Nanobody substitutions against holo-ACP synthase from a Chloroflexota bacterium

Target sequence: MPQPSGWGAGNTRQTKSPVTQHMDRLEVRTGIDLVRLAEFQHSLQDGGEALLRRLFHPSEVQGASVERLAGIFAAKEAAYKALSLPKGDWHVIEIRYTPDGKPSLAFGPEYDASRVVSCDLSISHHGEYVVASVVALLRA

Starting nanobody, numbered sequentially along the chain rather than by an antibody scheme: QVQLQESGGGLVQPGGSLRLSCAASGSISDIVLTGWYRQPPGKQREWVATIFNDGFTTYADSVKGRFAISRDNAKNTVYLQMNDLKPEDTAVYYCNAVGYNSKSWGQGTQVTVSS

Backbone model:
Amino acid sequence: MPQPSGWGAGNTRQTKSPVTQHMDRLEVRTGIDLVRLAEFQHSLQDGGEALLRRLFHPSEVQGASVERLAGIFAAKEAAYKALSLPKGDWHVIEIRYTPDGKPSLAFGPEYDASRVVSCDLSISHHGEYVVASVVALLRA
Amino acid sequence: QVQLQESGGGLVQPGGSLRLSCAASGSISDIVLTGWYRQPPGKQREWVATIFNDGFTTYADSVKGRFAISRDNAKNTVYLQMNDLKPEDTAVYYCNAVGYNSKSWGQGTQVTVSS
Repeated sequence: MPQPSGWGAGNTRQTKSPVTQHMDRLEVRTGIDLVRLAEFQHSLQDGGEALLRRLFHPSEVQGASVERLAGIFAAKEAAYKALSLPKGDWHVIEIRYTPDGKPSLAFGPEYDASRVVSCDLSISHHGEYVVASVVALLRA
Repeated sequence: QVQLQESGGGLVQPGGSLRLSCAASGSISDIVLTGWYRQPPGKQREWVATIFNDGFTTYADSVKGRFAISRDNAKNTVYLQMNDLKPEDTAVYYCNAVGYNSKSWGQGTQVTVSS
């Protein structure tokens, strides 16, 4: 017997094929980066405006301490590793902060984030170092 | 844009002191670092000291222990206190501010250390 109410199924659930194959698999990817503050500070001194523009969006620099900028840089490196982004494109990722100071990761329009189920990051600093970690859950 | 105005240069005897000022105006909110550079007669401009927007400071080896860079946020002014001055410190001193949208230089101020 046909389903009594199968018409008009405009929902987005697409599980008609065998769902155990590659299309249903989830991948966990991670990236981590450690930045020595003194080295980052020396890089900013040497690279100046050109380096700031290469590494950051205007929103990331406005009002940010150098320690925060180092954290944003570490977060981008960690995201780069987790998501296998092309080297040298630092603007594909924007790091934003909530009012509570929690960092979050936003993707630019040139990155196809359709496979990204979830992505989160953490940034920590202690003494001479800043570390960032990114965890992403992707559909295969 | 950021405009920078140096002041405080002059003629001083060896062992003396001077305080240079770099006053910033314009779009100052995006400045990440401010530095002092100097150009001795007949030589290339060389770095002296830097202060970052979080207060961290760095110095060239030749001035470490004699010069101190500082900032007064209320006046938007960066200072270079120069102590125990030597003839080798004779130069035109420039300040430089670096932010996202601009790299700005002041006009320079002459420091001459001689008897």

All structures and outcomes here are computed predictions, and none has been checked by experiment.

Design 1. Under Tyr100Arg in the binder's CDR3, the interface is predicted to become far weaker. The tyrosine packs against target Leu52, Arg53, Phe56, His57, Pro58 and Val61, and hydrogen-bonds to the target's Phe56 backbone. With arginine, the nanobody has no reliable placement. A flexible, charged chain is probably a poor replacement for a ring in this partly hydrophobic site.

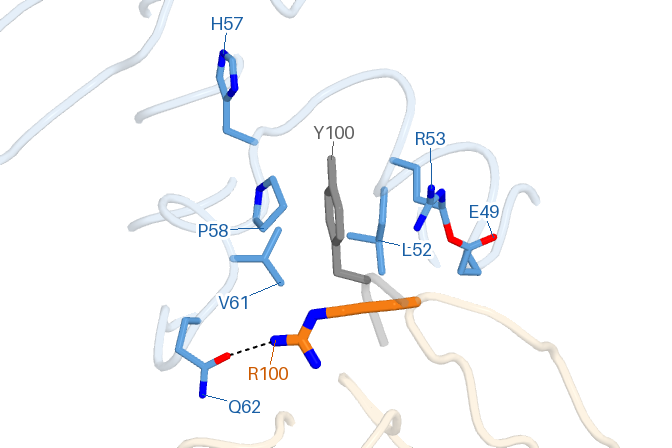
Tyr100Arg near target Leu52, Arg53 and Pro58, with the old side chain gray, the new one orange and target residues blue. In every panel, a dashed line is a polar contact in that particular model; the discussion ignores those that don't recur across predictions.

Design 2. Tyr100His sharply impairs predicted binding, leaving no trustworthy model of the complex. Histidine keeps a ring, but a smaller and more polar one, which may cover target Leu52, Pro58 and Val61 poorly.

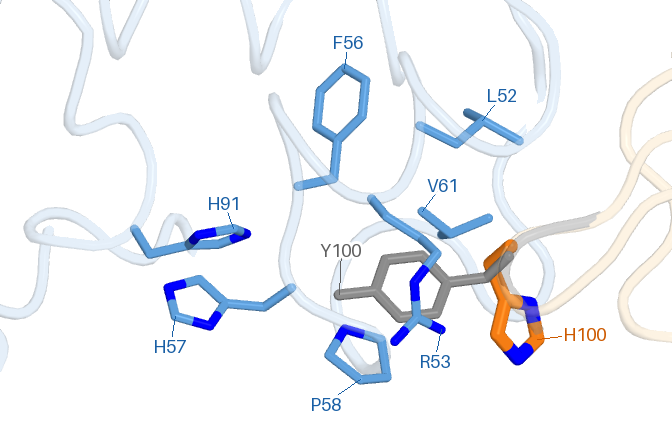
Tyr100His laid onto the earlier pose, near target Leu52, Phe56 and Pro58.

Design 3. The Leu33Asn variant, in CDR1, is expected to bind far less tightly than the working design, still the starting sequence. Leucine rests against target Leu44, whereas the asparagine variant finds no dependable position. The polar amide presumably cannot replace that hydrophobic contact.

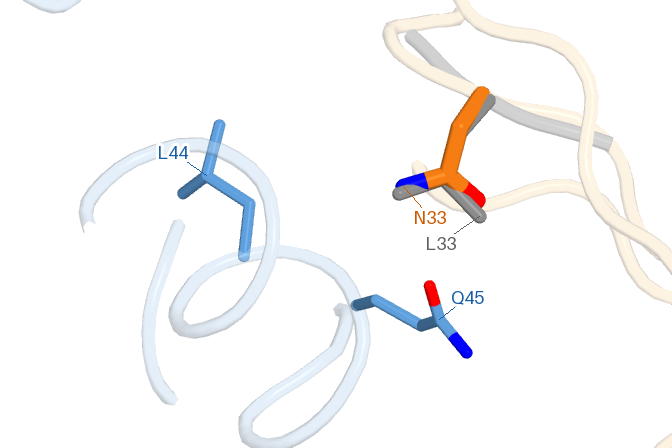
Leu33Asn beside target Leu44 and Gln45.

Design 4. With Asp54Phe in CDR2, the modelled interface becomes much weaker. The aspartate only grazes target Gln41, Ser65, Val66 and Glu67, so lost contacts hardly explain why the placement turns uncertain. A bulky ring may crowd this spot or disturb the loop.

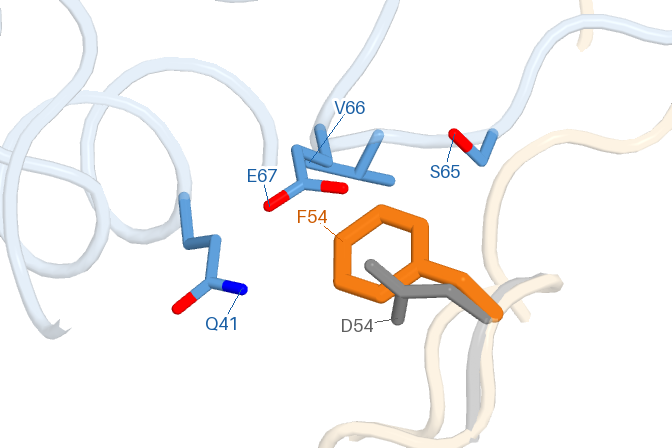
Asp54Phe laid onto the earlier pose, near target Gln41, Val66 and Glu67.

Design 5. Together, Asp30Ile, Thr50Leu and Phe52Leu greatly impair predicted binding, and no convincing complex forms. In the working design, binder Asp30 brushes target Val61, binder Thr50 hydrogen-bonds to target Gln45, and binder Phe52 lies against target Gln41 and Val66. Losing the hydroxyl or the ring could matter, but the effects cannot be separated.

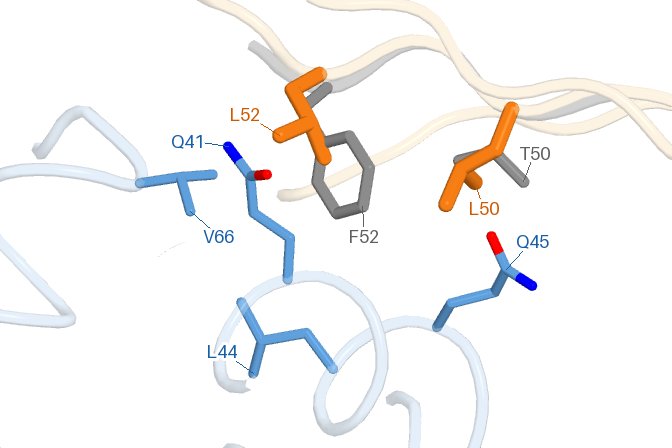
Thr50Leu and Phe52Leu laid onto the earlier pose, near target Gln41, Gln45 and Val66.

Design 6. The variant with Asp54Ser, Phe56Tyr and Tyr100Asp is predicted to bind far less tightly than the working design, with no settled orientation. It alters the light contacts at binder position 54 and the ring that meets target Gln41, and replaces Tyr100 with a short acid. Designs 1 and 2 make that last substitution the main suspect, though it is not isolated.

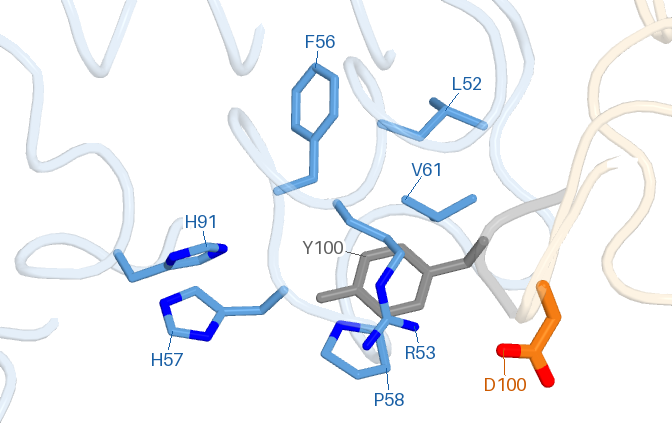
Tyr100Asp laid onto the earlier pose, near target Leu52, Arg53 and Phe56.

Design 7. Under Tyr100Pro, the computed interface becomes far weaker and its geometry uncertain. Proline cannot span the surface tyrosine covers between target Leu52 and Val61. It also restricts the backbone, which may distort CDR3 where it hydrogen-bonds to target Arg53.

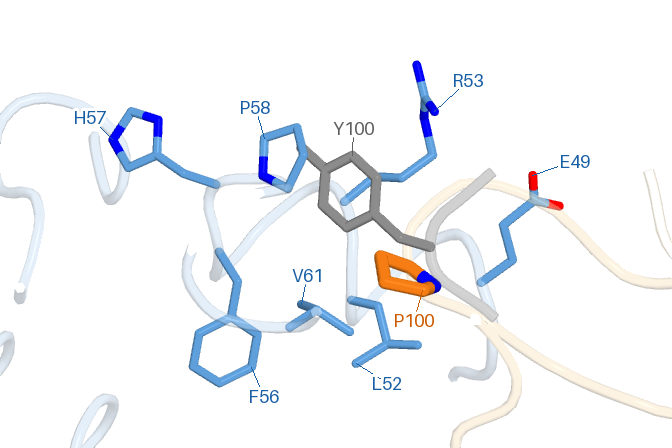
Tyr100Pro laid onto the earlier pose, near target Leu52, Arg53 and Val61.

Design 8. Asp54Tyr severely impairs predicted binding, and the nanobody has no credible placement. Tyrosine fares no better than phenylalanine despite its hydroxyl, which suggests that bulk is the problem beside target Ser65, Val66 and Glu67.

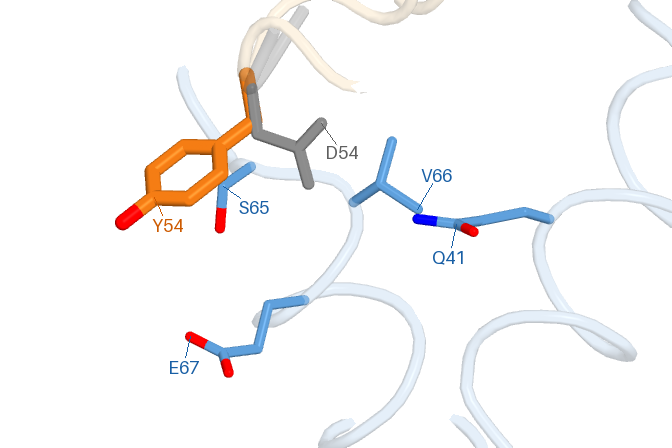
Asp54Tyr laid onto the earlier pose, near target Ser65, Val66 and Glu67.

Design 9. The Leu33Phe variant is expected to bind more tightly than the working design. Phenylalanine keeps leucine's contact with target Leu44 and extends to Gln45. Taken with the asparagine result, this suggests that the site rewards a broad hydrophobic surface. Phe33 joins the working design.

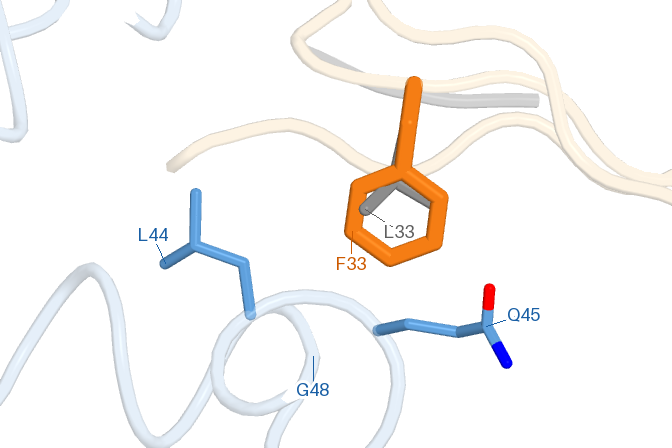
Leu33Phe beside target Leu44, Gln45 and Gly48.

Design 10. With Thr58Ser in CDR2, the predicted interface is neither stronger nor weaker. Threonine only skims target Gln45 and serine makes no lasting contact, so there seems little to lose. Binder Asn53 also stops packing against target Ser65, without evident cost. Thr58 stays.

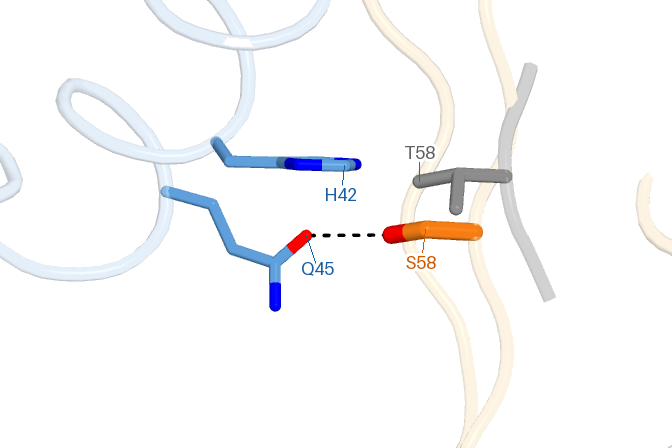
Thr58Ser near target His42 and Gln45.

Design 11. Tyr100Lys greatly impairs modelled binding, and the complex can no longer be placed with confidence. Like arginine, lysine has length but no aromatic ring to lay against target Leu52, Pro58 and Val61, and its positive charge may sit badly near target Arg53.

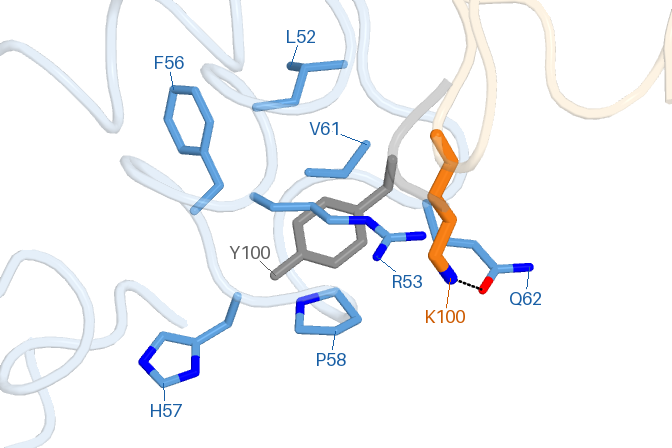
Tyr100Lys near target Leu52, Arg53 and Pro58.

Design 12. The Phe56Ser variant, in the binder's CDR2, is predicted to bind more tightly than the working design. Where the ring packs against target Gln41, serine hydrogen-bonds to it, and binder Thr58 gains a hydrogen bond to target Gln45. A small hydroxyl side chain plausibly suits this polar spot better. Ser56 is carried forward.

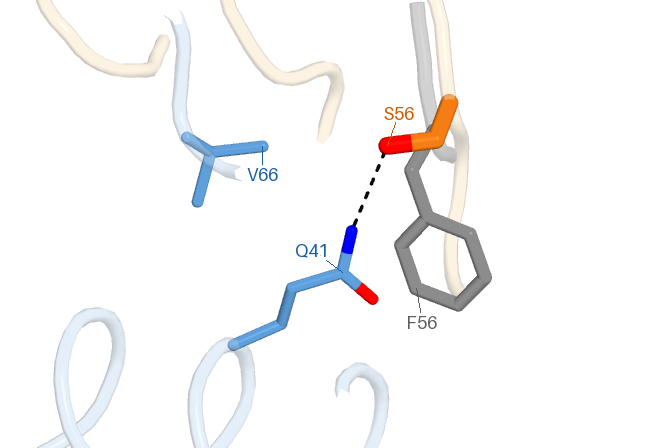
Binder Phe56Ser near target Gln41 and Val66.

Design 13. Under Thr58Ser, now alongside Ser56, the computed interface stays about as strong. Threonine's new hydrogen bond to target Gln45 disappears, and serine merely brushes target His42. That bond apparently adds little, so it is unlikely to explain the gain in design 12. Thr58 is kept.

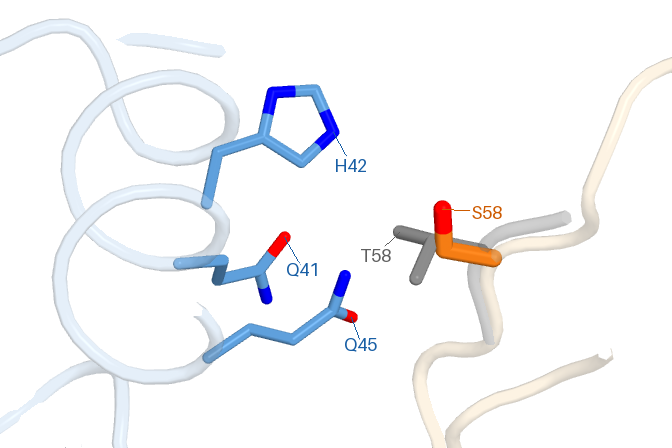
Thr58Ser near target Gln41, His42 and Gln45.

Design 14. Gly99Thr in CDR3 improves predicted binding. Both residues make only glancing contact with target Glu49 and Leu52, so direct packing does not explain the result. Binder Asn101, however, gains a backbone hydrogen bond to target Arg53. Replacing flexible glycine with branched threonine may steady the loop that carries Tyr100. Thr99 enters the working design.

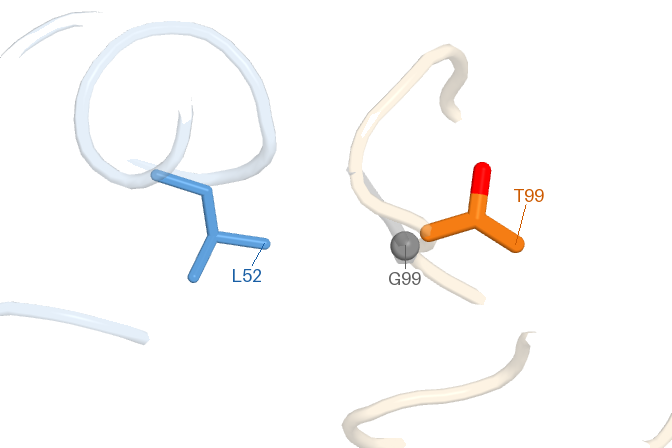
Gly99Thr beside target Leu52.

Design 15. The variant with Asp30Ile, Asp54Gly and Thr58Ile is expected to bind more tightly than the working design. Binder position 30 just grazes target Gln62 either way, and Gly54 gives up the packing that aspartate has by now against target Val66, only brushing Ser65. Ile58 trades threonine's hydrogen bond for packing against target Gln41, His42 and Gln45, a reminder that polar residues also offer surfaces to pack on.

Elsewhere, binder Val32 reaches target Val61, while framework Tyr37 hydrogen-bonds to target Gln45 and framework Trp47 packs against target His42. Binder Asn53 loses its packing on target Ser65 and a hydrogen bond to the Val66 backbone. Ile58 is a plausible contributor, but no substitution can take the credit alone. All three are carried forward.

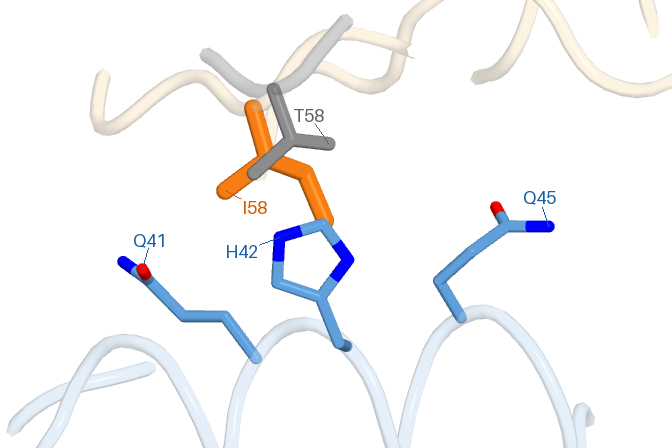
Thr58Ile beside target Gln41, His42 and Gln45.

Design 16. With Tyr100Phe, Asn101Asp and Lys103Arg, the predicted interface is neither stronger nor weaker. Phe100 loses tyrosine's packing and hydrogen bond with target Phe56, but keeps the remaining packing and gains a backbone hydrogen bond to target Arg53. Asp101 preserves asparagine's backbone bond to that arginine, and Arg103 keeps lysine's salt bridge to target Glu49, though not its packing. The ring at 100 seems to matter more than its hydroxyl, although the substitutions could offset one another. None is adopted.

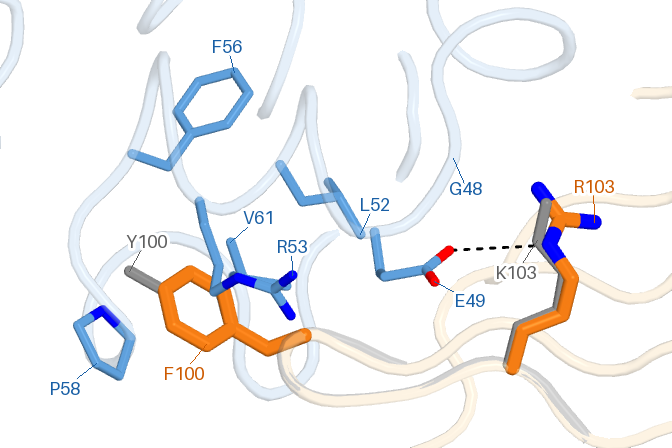
Tyr100Phe and Lys103Arg near target Glu49, Leu52, Arg53 and Phe56.

Design 17. Phe52Val in CDR2 sharply impairs computed binding, leaving the nanobody without a reliable position. The phenylalanine packs against target Gln41, Leu44 and Val66. Valine is hydrophobic too, but probably too short to bridge them, which also fits the result with leucine in design 5.

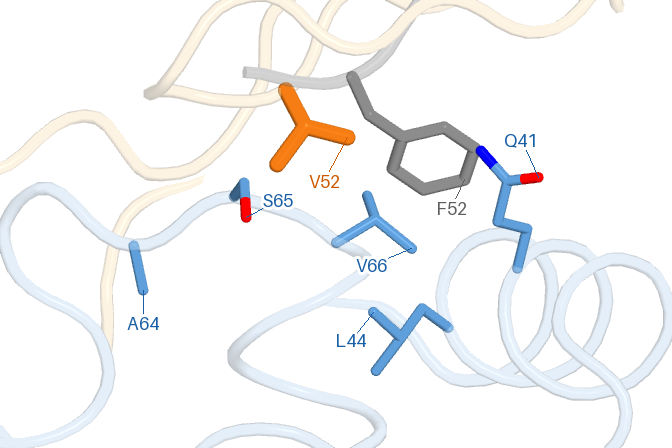
Phe52Val near target Gln41, Leu44 and Val66.

Design 18. The Phe52Tyr variant is predicted to bind about as tightly as the working design. Tyrosine retains the packing against target Gln41, Leu44 and Val66 and adds hydrogen bonds to the backbone of target Gln41 and Gln45. Meanwhile, binder Asn53 loses a backbone-to-backbone bond with target Val66, perhaps cancelling the benefit. Phe52 stays.

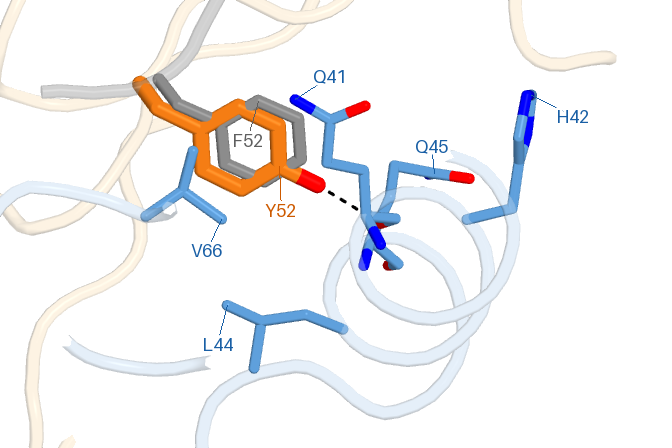
Phe52Tyr near target Gln41, Leu44, Gln45 and Val66.

The best overall is design 15, which carries Asp30Ile, Leu33Phe, Asp54Gly, Phe56Ser, Thr58Ile and Gly99Thr. It has a confidently modelled interface and is predicted to bind far better than the starting nanobody.

Final sequence: QVQLQESGGGLVQPGGSLRLSCAASGSISIIVFTGWYRQPPGKQREWVATIFNGGSTIYADSVKGRFAISRDNAKNTVYLQMNDLKPEDTAVYYCNAVTYNSKSWGQGTQVTVSS

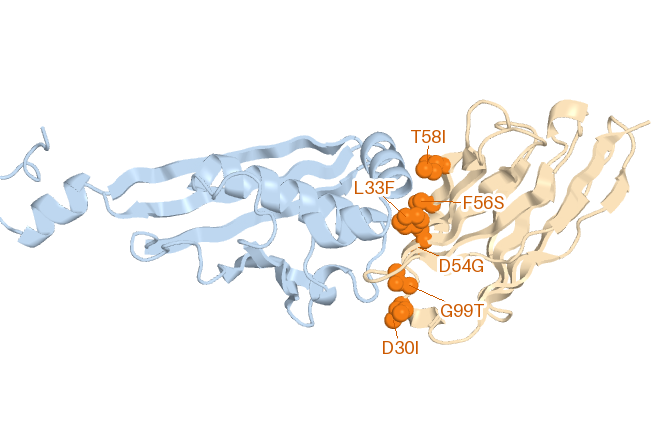
The final complex, with the target pale blue, the binder pale orange and side chains that differ from the start as orange spheres.

Against this target, the predictions favor large aromatic side chains at three binder positions. Position 100 needs tyrosine, or possibly phenylalanine, over target Leu52, Arg53, His57, Pro58 and Val61. Position 52 takes phenylalanine or tyrosine against target Gln41, Leu44 and Val66, and position 33 does best with phenylalanine against target Leu44 and Gln45.

Around these, the models favor threonine at binder position 99 and serine at 56, which in the final design hydrogen-bonds to target Glu67. Ile58, Gly54 and Ile30 are supported only as a set. The final model also has binder Tyr37, Trp47 and Thr50 hydrogen-bonding to target Gln45, and a positive charge at binder position 103 paired with target Glu49, though none of these is tested alone. The predictions argue against charged residues, histidine or proline at binder position 100, a short aliphatic side chain at 52, a small polar one at 33, and bulky rings at 54.